Side-chain substitutions in a minibinder against a universal stress protein

The target was a universal stress protein from the archaeal family Haladaptataceae, and the sequence used may be just one domain of it. Its site consisted of a strand, nearby helices and loops, offering exposed backbone, hydrophobic side chains and some charged groups.

Target sequence: MGDAMFTRIVIPVASVLDARRTCTAVLPHLDRENSTAHIVHVIEKTRGAPDKASVEQREQYADRIFDTTIETFVNRDFSAFETHLCYGSDVAETILETCETVDATAVVFVTRNTSRWKRFLTGDTALQLITESQVPTIVLPNPEKDSAIDVE

The starting binder, 92 residues long: DDLEKIKKFISSYMPNVEVKAKAEVETKDYRIYLVRVVKDGVIEYALVFINKKTGVINALFLGADDFEEALEAANKILEKLYGKGYKLKVIQ

This is the structural model for those sequences.
Amino acid sequence: MGDAMFTRIVIPVASVLDARRTCTAVLPHLDRENSTAHIVHVIEKTRGAPDKASVEQREQYADRIFDTTIETFVNRDFSAFETHLCYGSDVAETILETCETVDATAVVFVTRNTSRWKRFLTGDTALQLITESQVPTIVLPNPEKDSAIDVE
Amino acid sequence: DDLEKIKKFISSYMPNVEVKAKAEVETKDYRIYLVRVVKDGVIEYALVFINKKTGVINALFLGADDFEEALEAANKILEKLYGKGYKLKVIQ
């Protein structure tokens, strides 16, 4: 077994929809015997005293994100995954710290599936990862993208 | 060369692709390419960053299949990253 790019991947997810799209896009690239997927959601810390109700709501939402991830992978017979709920004041830095912790070989995610106009508006976290990661970072094509040949 | 490295990188997770560099720009730390990727007749454009110090390649697929649309999107991303002085230069 070598350290192919998809041996230990970090998949940052921000929402339930994001989790479904990203896991669906990544699954064809995973090797059931040689890949481990690390699903990461970051709860951003604020500088003031945190509102306990708000934190709990975000943690409950993270549970739904992870449930979606688990469902997507298990339905395709992929079980070599771990979920990570992380807390940090800088989302991209927290993701990169997780990459160091798990000895990641790549970071992989998908652009948001919005209208054609809005998919050019990559978020600050994605750009920060693209420019700051010390491992390959891939923003995959969205599997639900508009057809290039749909217009007659 | 850079195109061979980019093709090998993309092929490692997306087999049977054609890759052609369409525009480029260089910053202090990166060589950056707008590439056309074709798989099974489907055209996708990606903005590819090659870190000059580490050799690490990062790819950002733009969700665009039209060159002029992809170029505009890539230049907006580069402006956000590096300011207004960095625009892609079309290759040949």

All structures and binding outcomes here are predictions, with no experimental measurement behind them.

In the starting model, the binder's fourth strand paired with target Thr137 and Val139. Its first helix lay against target Met5, Phe6 and Ile138, and its second against target Phe120, Asp124 and Leu127. Each variant made one substitution in the current lead, initially the starting binder, and was compared with it.

The first variant changed Tyr13 to Arg in the binder's first helix. The tyrosine had rested on target Met5, Phe6 and Ile138, with its backbone hydrogen-bonded to target His29. The substitution was predicted to weaken binding and was dropped. Arginine kept Met5 and Phe6 but lost Ile138 and the hydrogen bond, suggesting that a flexible, charged chain suited this hydrophobic patch less than a ring did.

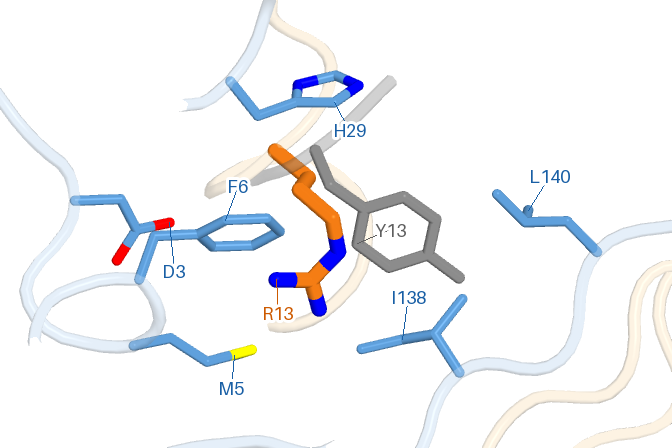
Tyr13 to Arg near target Met5, Phe6, His29 and Ile138, with the old side chain gray, the new one orange and target residues blue. Only one of the repeated predictions is pictured each time, with dashes for its possible hydrogen bonds; the text goes by what most predictions agree on, which may be fewer bonds.

Lys80 to Arg altered a second-helix residue that formed a salt bridge with target Asp124 and touched Leu127. This was expected to enhance affinity, and the variant became the current lead. Arginine kept the salt bridge and hydrogen-bonded to the backbone of target Thr122. Its broad guanidinium group may have fitted this loop better, though the comparison did not prove that the added bond caused the gain.

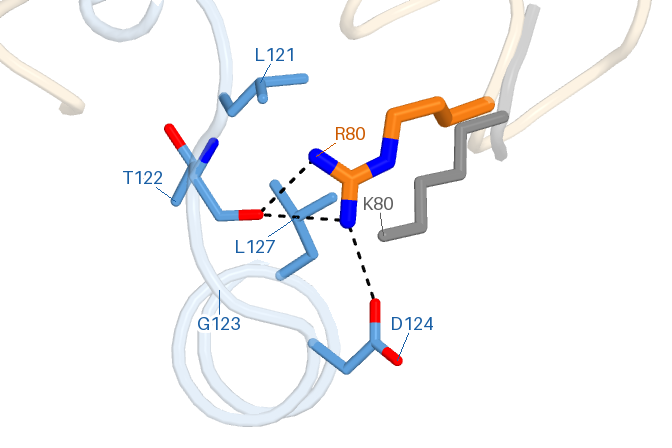
Lys80 to Arg near target Thr122, Asp124 and Leu127.

In the same helix, Ile77 only grazed target Thr122 and Leu127. Changing Ile77 to Tyr was disfavored by the calculation. Yet tyrosine lay against target Phe120, Thr122 and Leu127 and hydrogen-bonded to Thr122. The contacts did not explain the result, although the bulky ring may have been hard to accommodate.

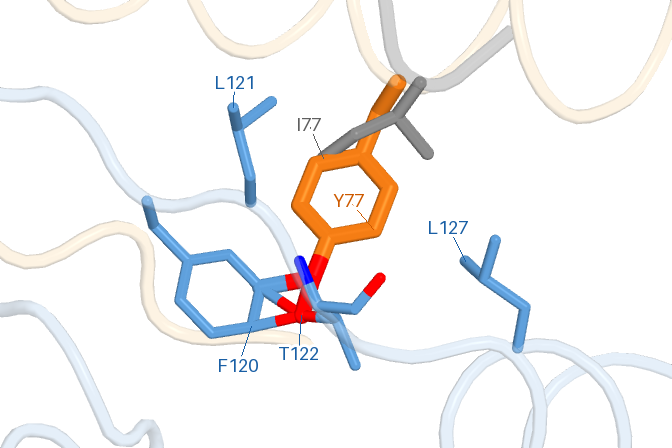
Ile77 to Tyr near target Phe120, Thr122 and Leu127.

Leu81 to Asn replaced a second-helix side chain nestled against target Leu127 and Thr131. It was predicted to weaken binding greatly. Asparagine retained only Leu127, while binder Val56 lost its contact with target Val135 and binder Phe61 its packing against target Val139. A polar amide probably made a poor substitute for leucine on this hydrophobic surface, unsettling the neighboring strand too.

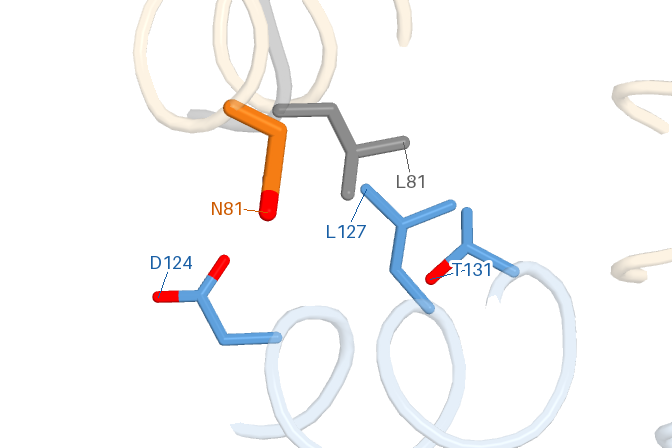
Leu81 to Asn near target Leu127 and Thr131.

Ala59 to His fell in the binder's fourth strand, where alanine made backbone hydrogen bonds with target Thr137 and Val139. The change was expected to hurt. Histidine preserved the pairing and touched target Ile138, but binder Val56 lost target Val135. Placing a polar ring against isoleucine may have been costly.

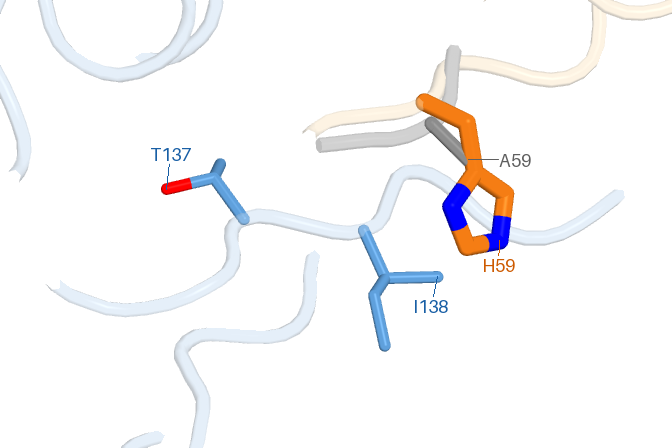
Ala59 to His near target Thr137 and Ile138.

Next came Tyr13 to Trp. In the current lead, the tyrosine touched target Met5, Phe6, His29, Ile138 and Leu140, and its backbone bonded to His29. The calculation favored this variant, which became the current lead and carried Arg80 forward. Tryptophan had the same partners, and binder Phe9 lost target Pro136, so the contacts alone did not account for the gain. The larger ring plausibly covered the hydrophobic patch more fully.

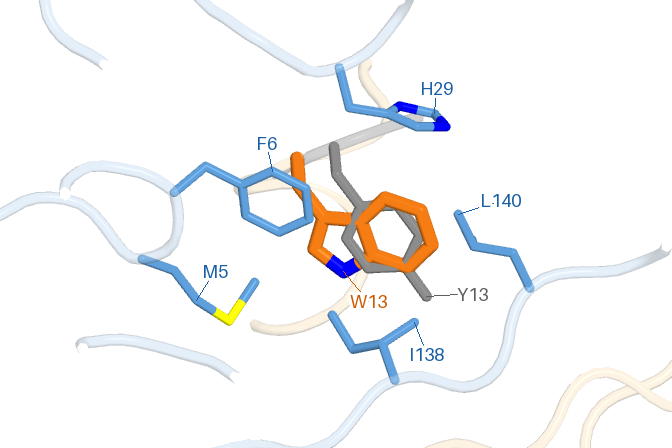
Tyr13 to Trp near target Met5, Phe6, His29, Ile138 and Leu140.

Gly63 to Asp added a charge to a binder loop that had just brushed target Arg119 and Pro141. Predicted affinity stayed about the same, so the current lead was kept. The aspartate hydrogen-bonded to target Asn113, and both it and binder Asp65 formed salt bridges with Arg119. Such pairs may gain little more than they pay in lost contact with water.

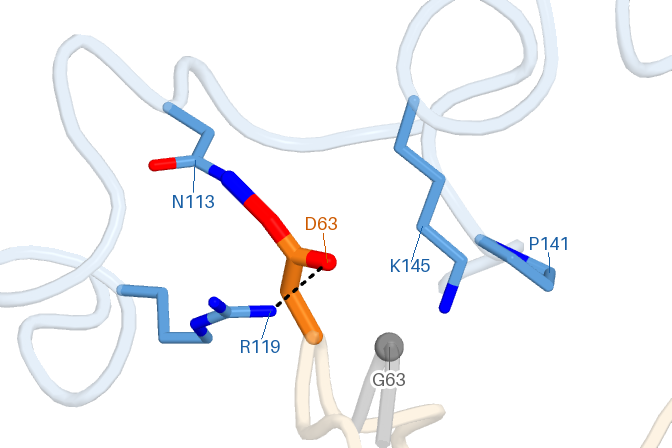
Gly63 to Asp near target Asn113, Arg119 and Pro141.

Glu44 to Asp shortened a third-strand residue that, in the current lead, scarcely reached target Pro141. It was expected neither to help nor to hurt. Aspartate kept the same charge and faint contact, which probably explained the tie.

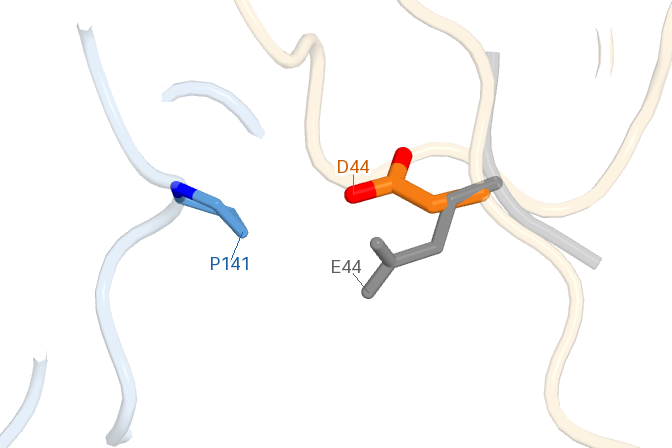
Glu44 to Asp near target Pro141.

Lys76, in the binder's second helix, had no lasting contact with the target. With Lys76 to Met, predicted binding was essentially unchanged. Methionine made no lasting contact either, so the position seemed to lie outside the interface.

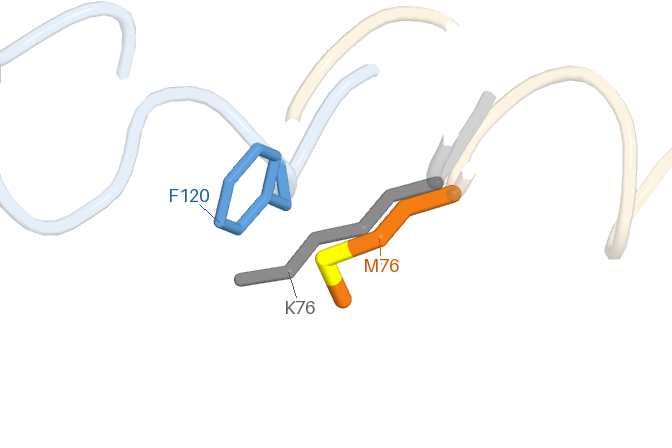
Lys76 to Met near target Phe120.

Phe49 to Trp enlarged a third-strand ring that leaned on target Ile130. The calculation had no real preference. Tryptophan kept that contact, while binder Leu60 also reached Ile130 and binder Phe9 regained target Pro136. Either ring apparently covered the isoleucine adequately.

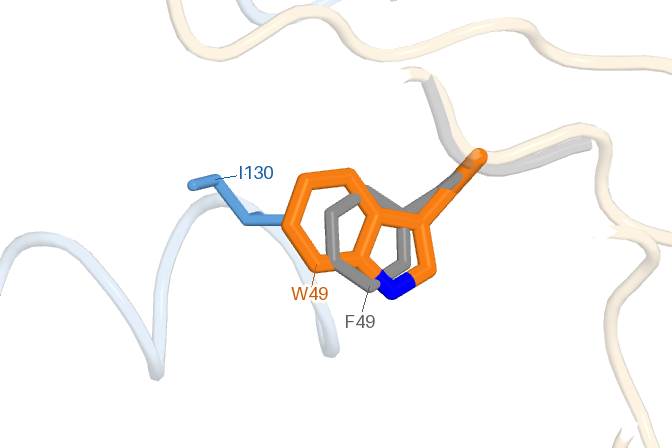
Phe49 to Trp near target Ile130.

Ile77 to Val trimmed the binder side chain that lightly touched target Phe120, Thr122 and Leu127. No clear change in affinity was expected. Valine still skimmed Phe120 and Leu127, suggesting that a modest aliphatic group was enough here.

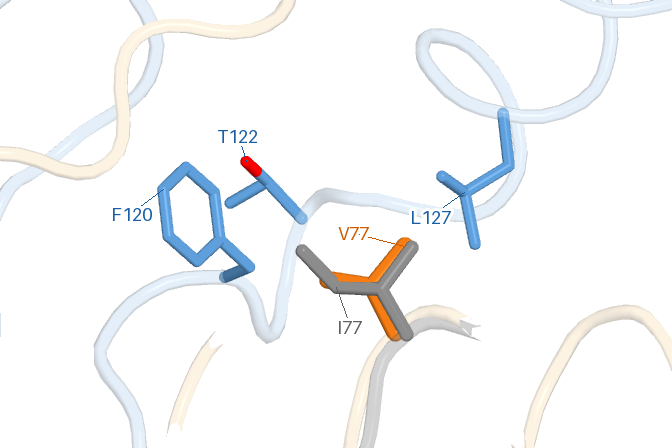
Ile77 to Val near target Phe120, Thr122 and Leu127.

On the binder's second strand, Tyr30 lay against target Thr131 and hydrogen-bonded to its backbone. Tyr30 to Trp left predicted binding about level. Tryptophan kept the packing without the bond, so the bond was perhaps dispensable, or offset by the larger ring.

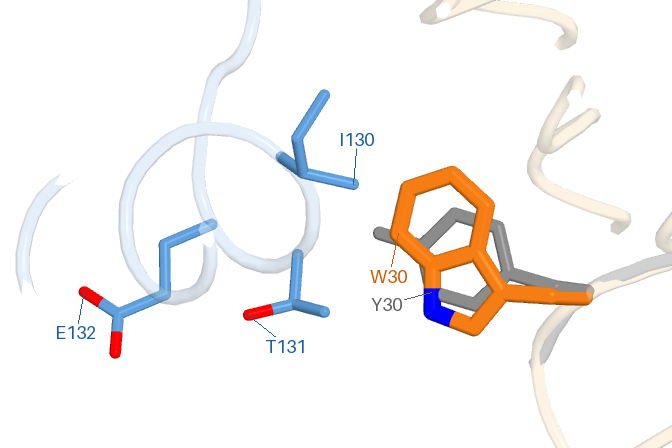
Tyr30 to Trp near target Thr131.

Ala73 to Phe replaced a small second-helix residue that touched target Phe120. The calculation was indifferent. Phenylalanine met target Arg116 and Arg119 instead, apparently trading one contact surface for another of similar value.

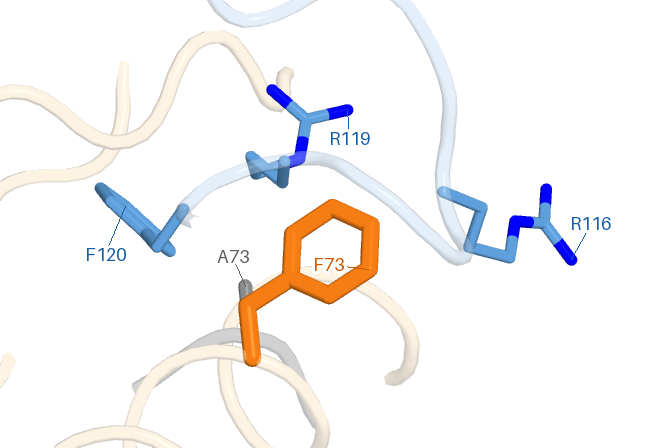
Ala73 to Phe near target Arg116, Arg119 and Phe120.

Phe61 to Val concerned a fourth-strand residue that paired with the backbone of target Val139 and lay across Val139, Leu140 and Pro141. It was expected to reduce affinity. Valine maintained the pairing and still reached Leu140 and Pro141, but no longer packed against Val139. The smaller side chain probably left part of this hydrophobic stretch uncovered.

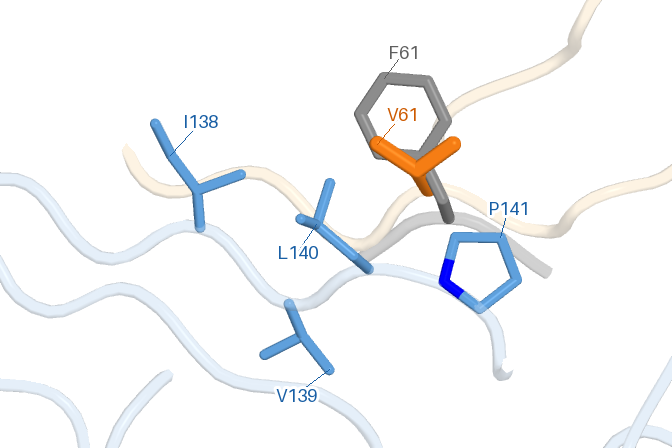
Phe61 to Val near target Val139, Leu140 and Pro141.

Arg80 to Glu reversed the charge of the binder residue that bonded to the backbone of target Thr122, formed a salt bridge with Asp124 and touched Leu127. Predicted binding remained about the same. Glutamate kept Leu127, but lost the polar bonds and sat near the like charge of Asp124. The contacts did not explain this tolerance, which cautioned against crediting arginine's earlier gain to its polar bonds alone.

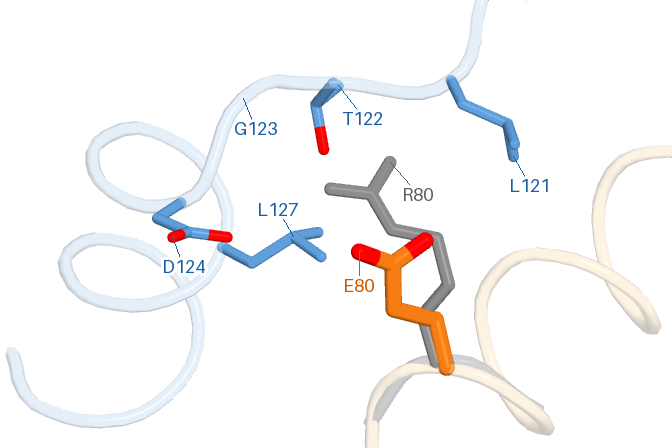
Arg80 to Glu near target Thr122, Asp124 and Leu127.

Leu60 to Val shortened a fourth-strand side chain resting on target Val139. The substitution was predicted to be neutral. Valine touched target Phe120 and Ile130 as well as Val139, and binder Ile77 settled against Phe120, so local repacking may have compensated for the smaller size.

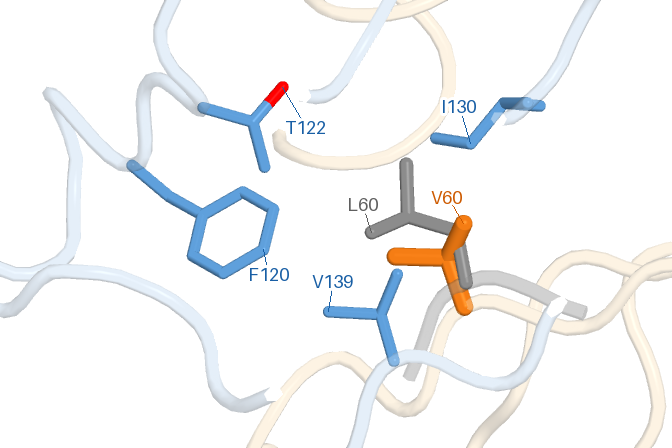
Leu60 to Val near target Phe120, Ile130 and Val139.

Ala59 to Phe revisited the binder residue whose backbone paired with target Thr137 and Val139. It was neither favored nor disfavored. The pairing persisted and the ring made no packing contact with the target. Elsewhere, binder Tyr30 moved its hydrogen bond from target Thr131 to Ile130, and binder Leu81 lost Thr131. Since phenylalanine was tolerated, size alone seemed unlikely to explain the histidine result.

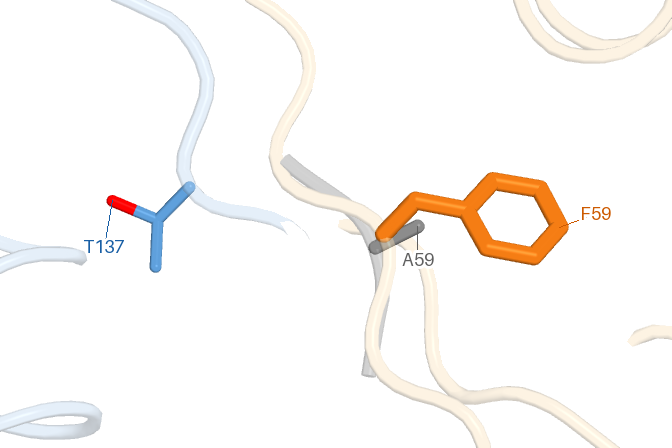
Ala59 to Phe near target Thr137.

The best design overall combined Lys80 to Arg with Tyr13 to Trp. It was predicted to bind far better than the starting binder, and its interface was modelled with confidence.

Final sequence: DDLEKIKKFISSWMPNVEVKAKAEVETKDYRIYLVRVVKDGVIEYALVFINKKTGVINALFLGADDFEEALEAANKILERLYGKGYKLKVIQ

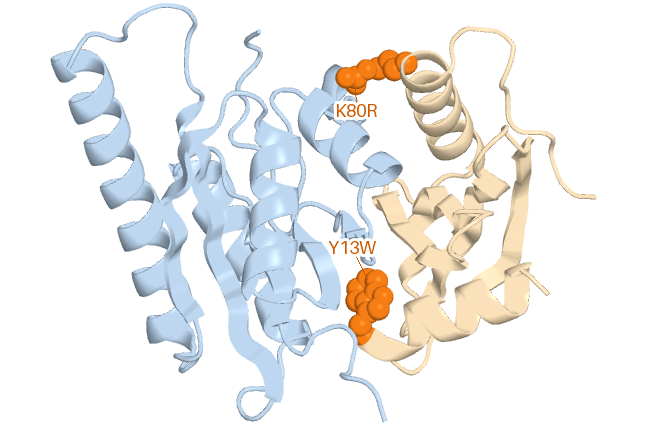
The final complex, with the target pale blue, the binder pale orange and the changed side chains, Trp13 and Arg80, as orange spheres.

Overall, the predictions favored hydrophobic packing around a strand pairing, in which binder residues 59 and 61 bonded to the backbone of target Thr137 and Val139. Binder position 13 did best with a large aromatic ring over target Met5, Phe6, Ile138 and Leu140. Position 61 preferred phenylalanine to valine along target Val139 to Pro141, and position 81 strongly preferred hydrophobic leucine to asparagine against target Leu127 and Thr131. Arginine was favored over lysine at position 80, although positive charge there did not appear essential.

Binder positions 30 and 49 accepted either aromatic residue tried, and positions 60 and 77 accepted valine. The calculations argued against arginine at 13, histidine at 59, tyrosine at 77, a smaller side chain at 61 and, above all, a polar replacement at 81. Extra hydrogen bonds or salt bridges did not by themselves ensure stronger predicted binding.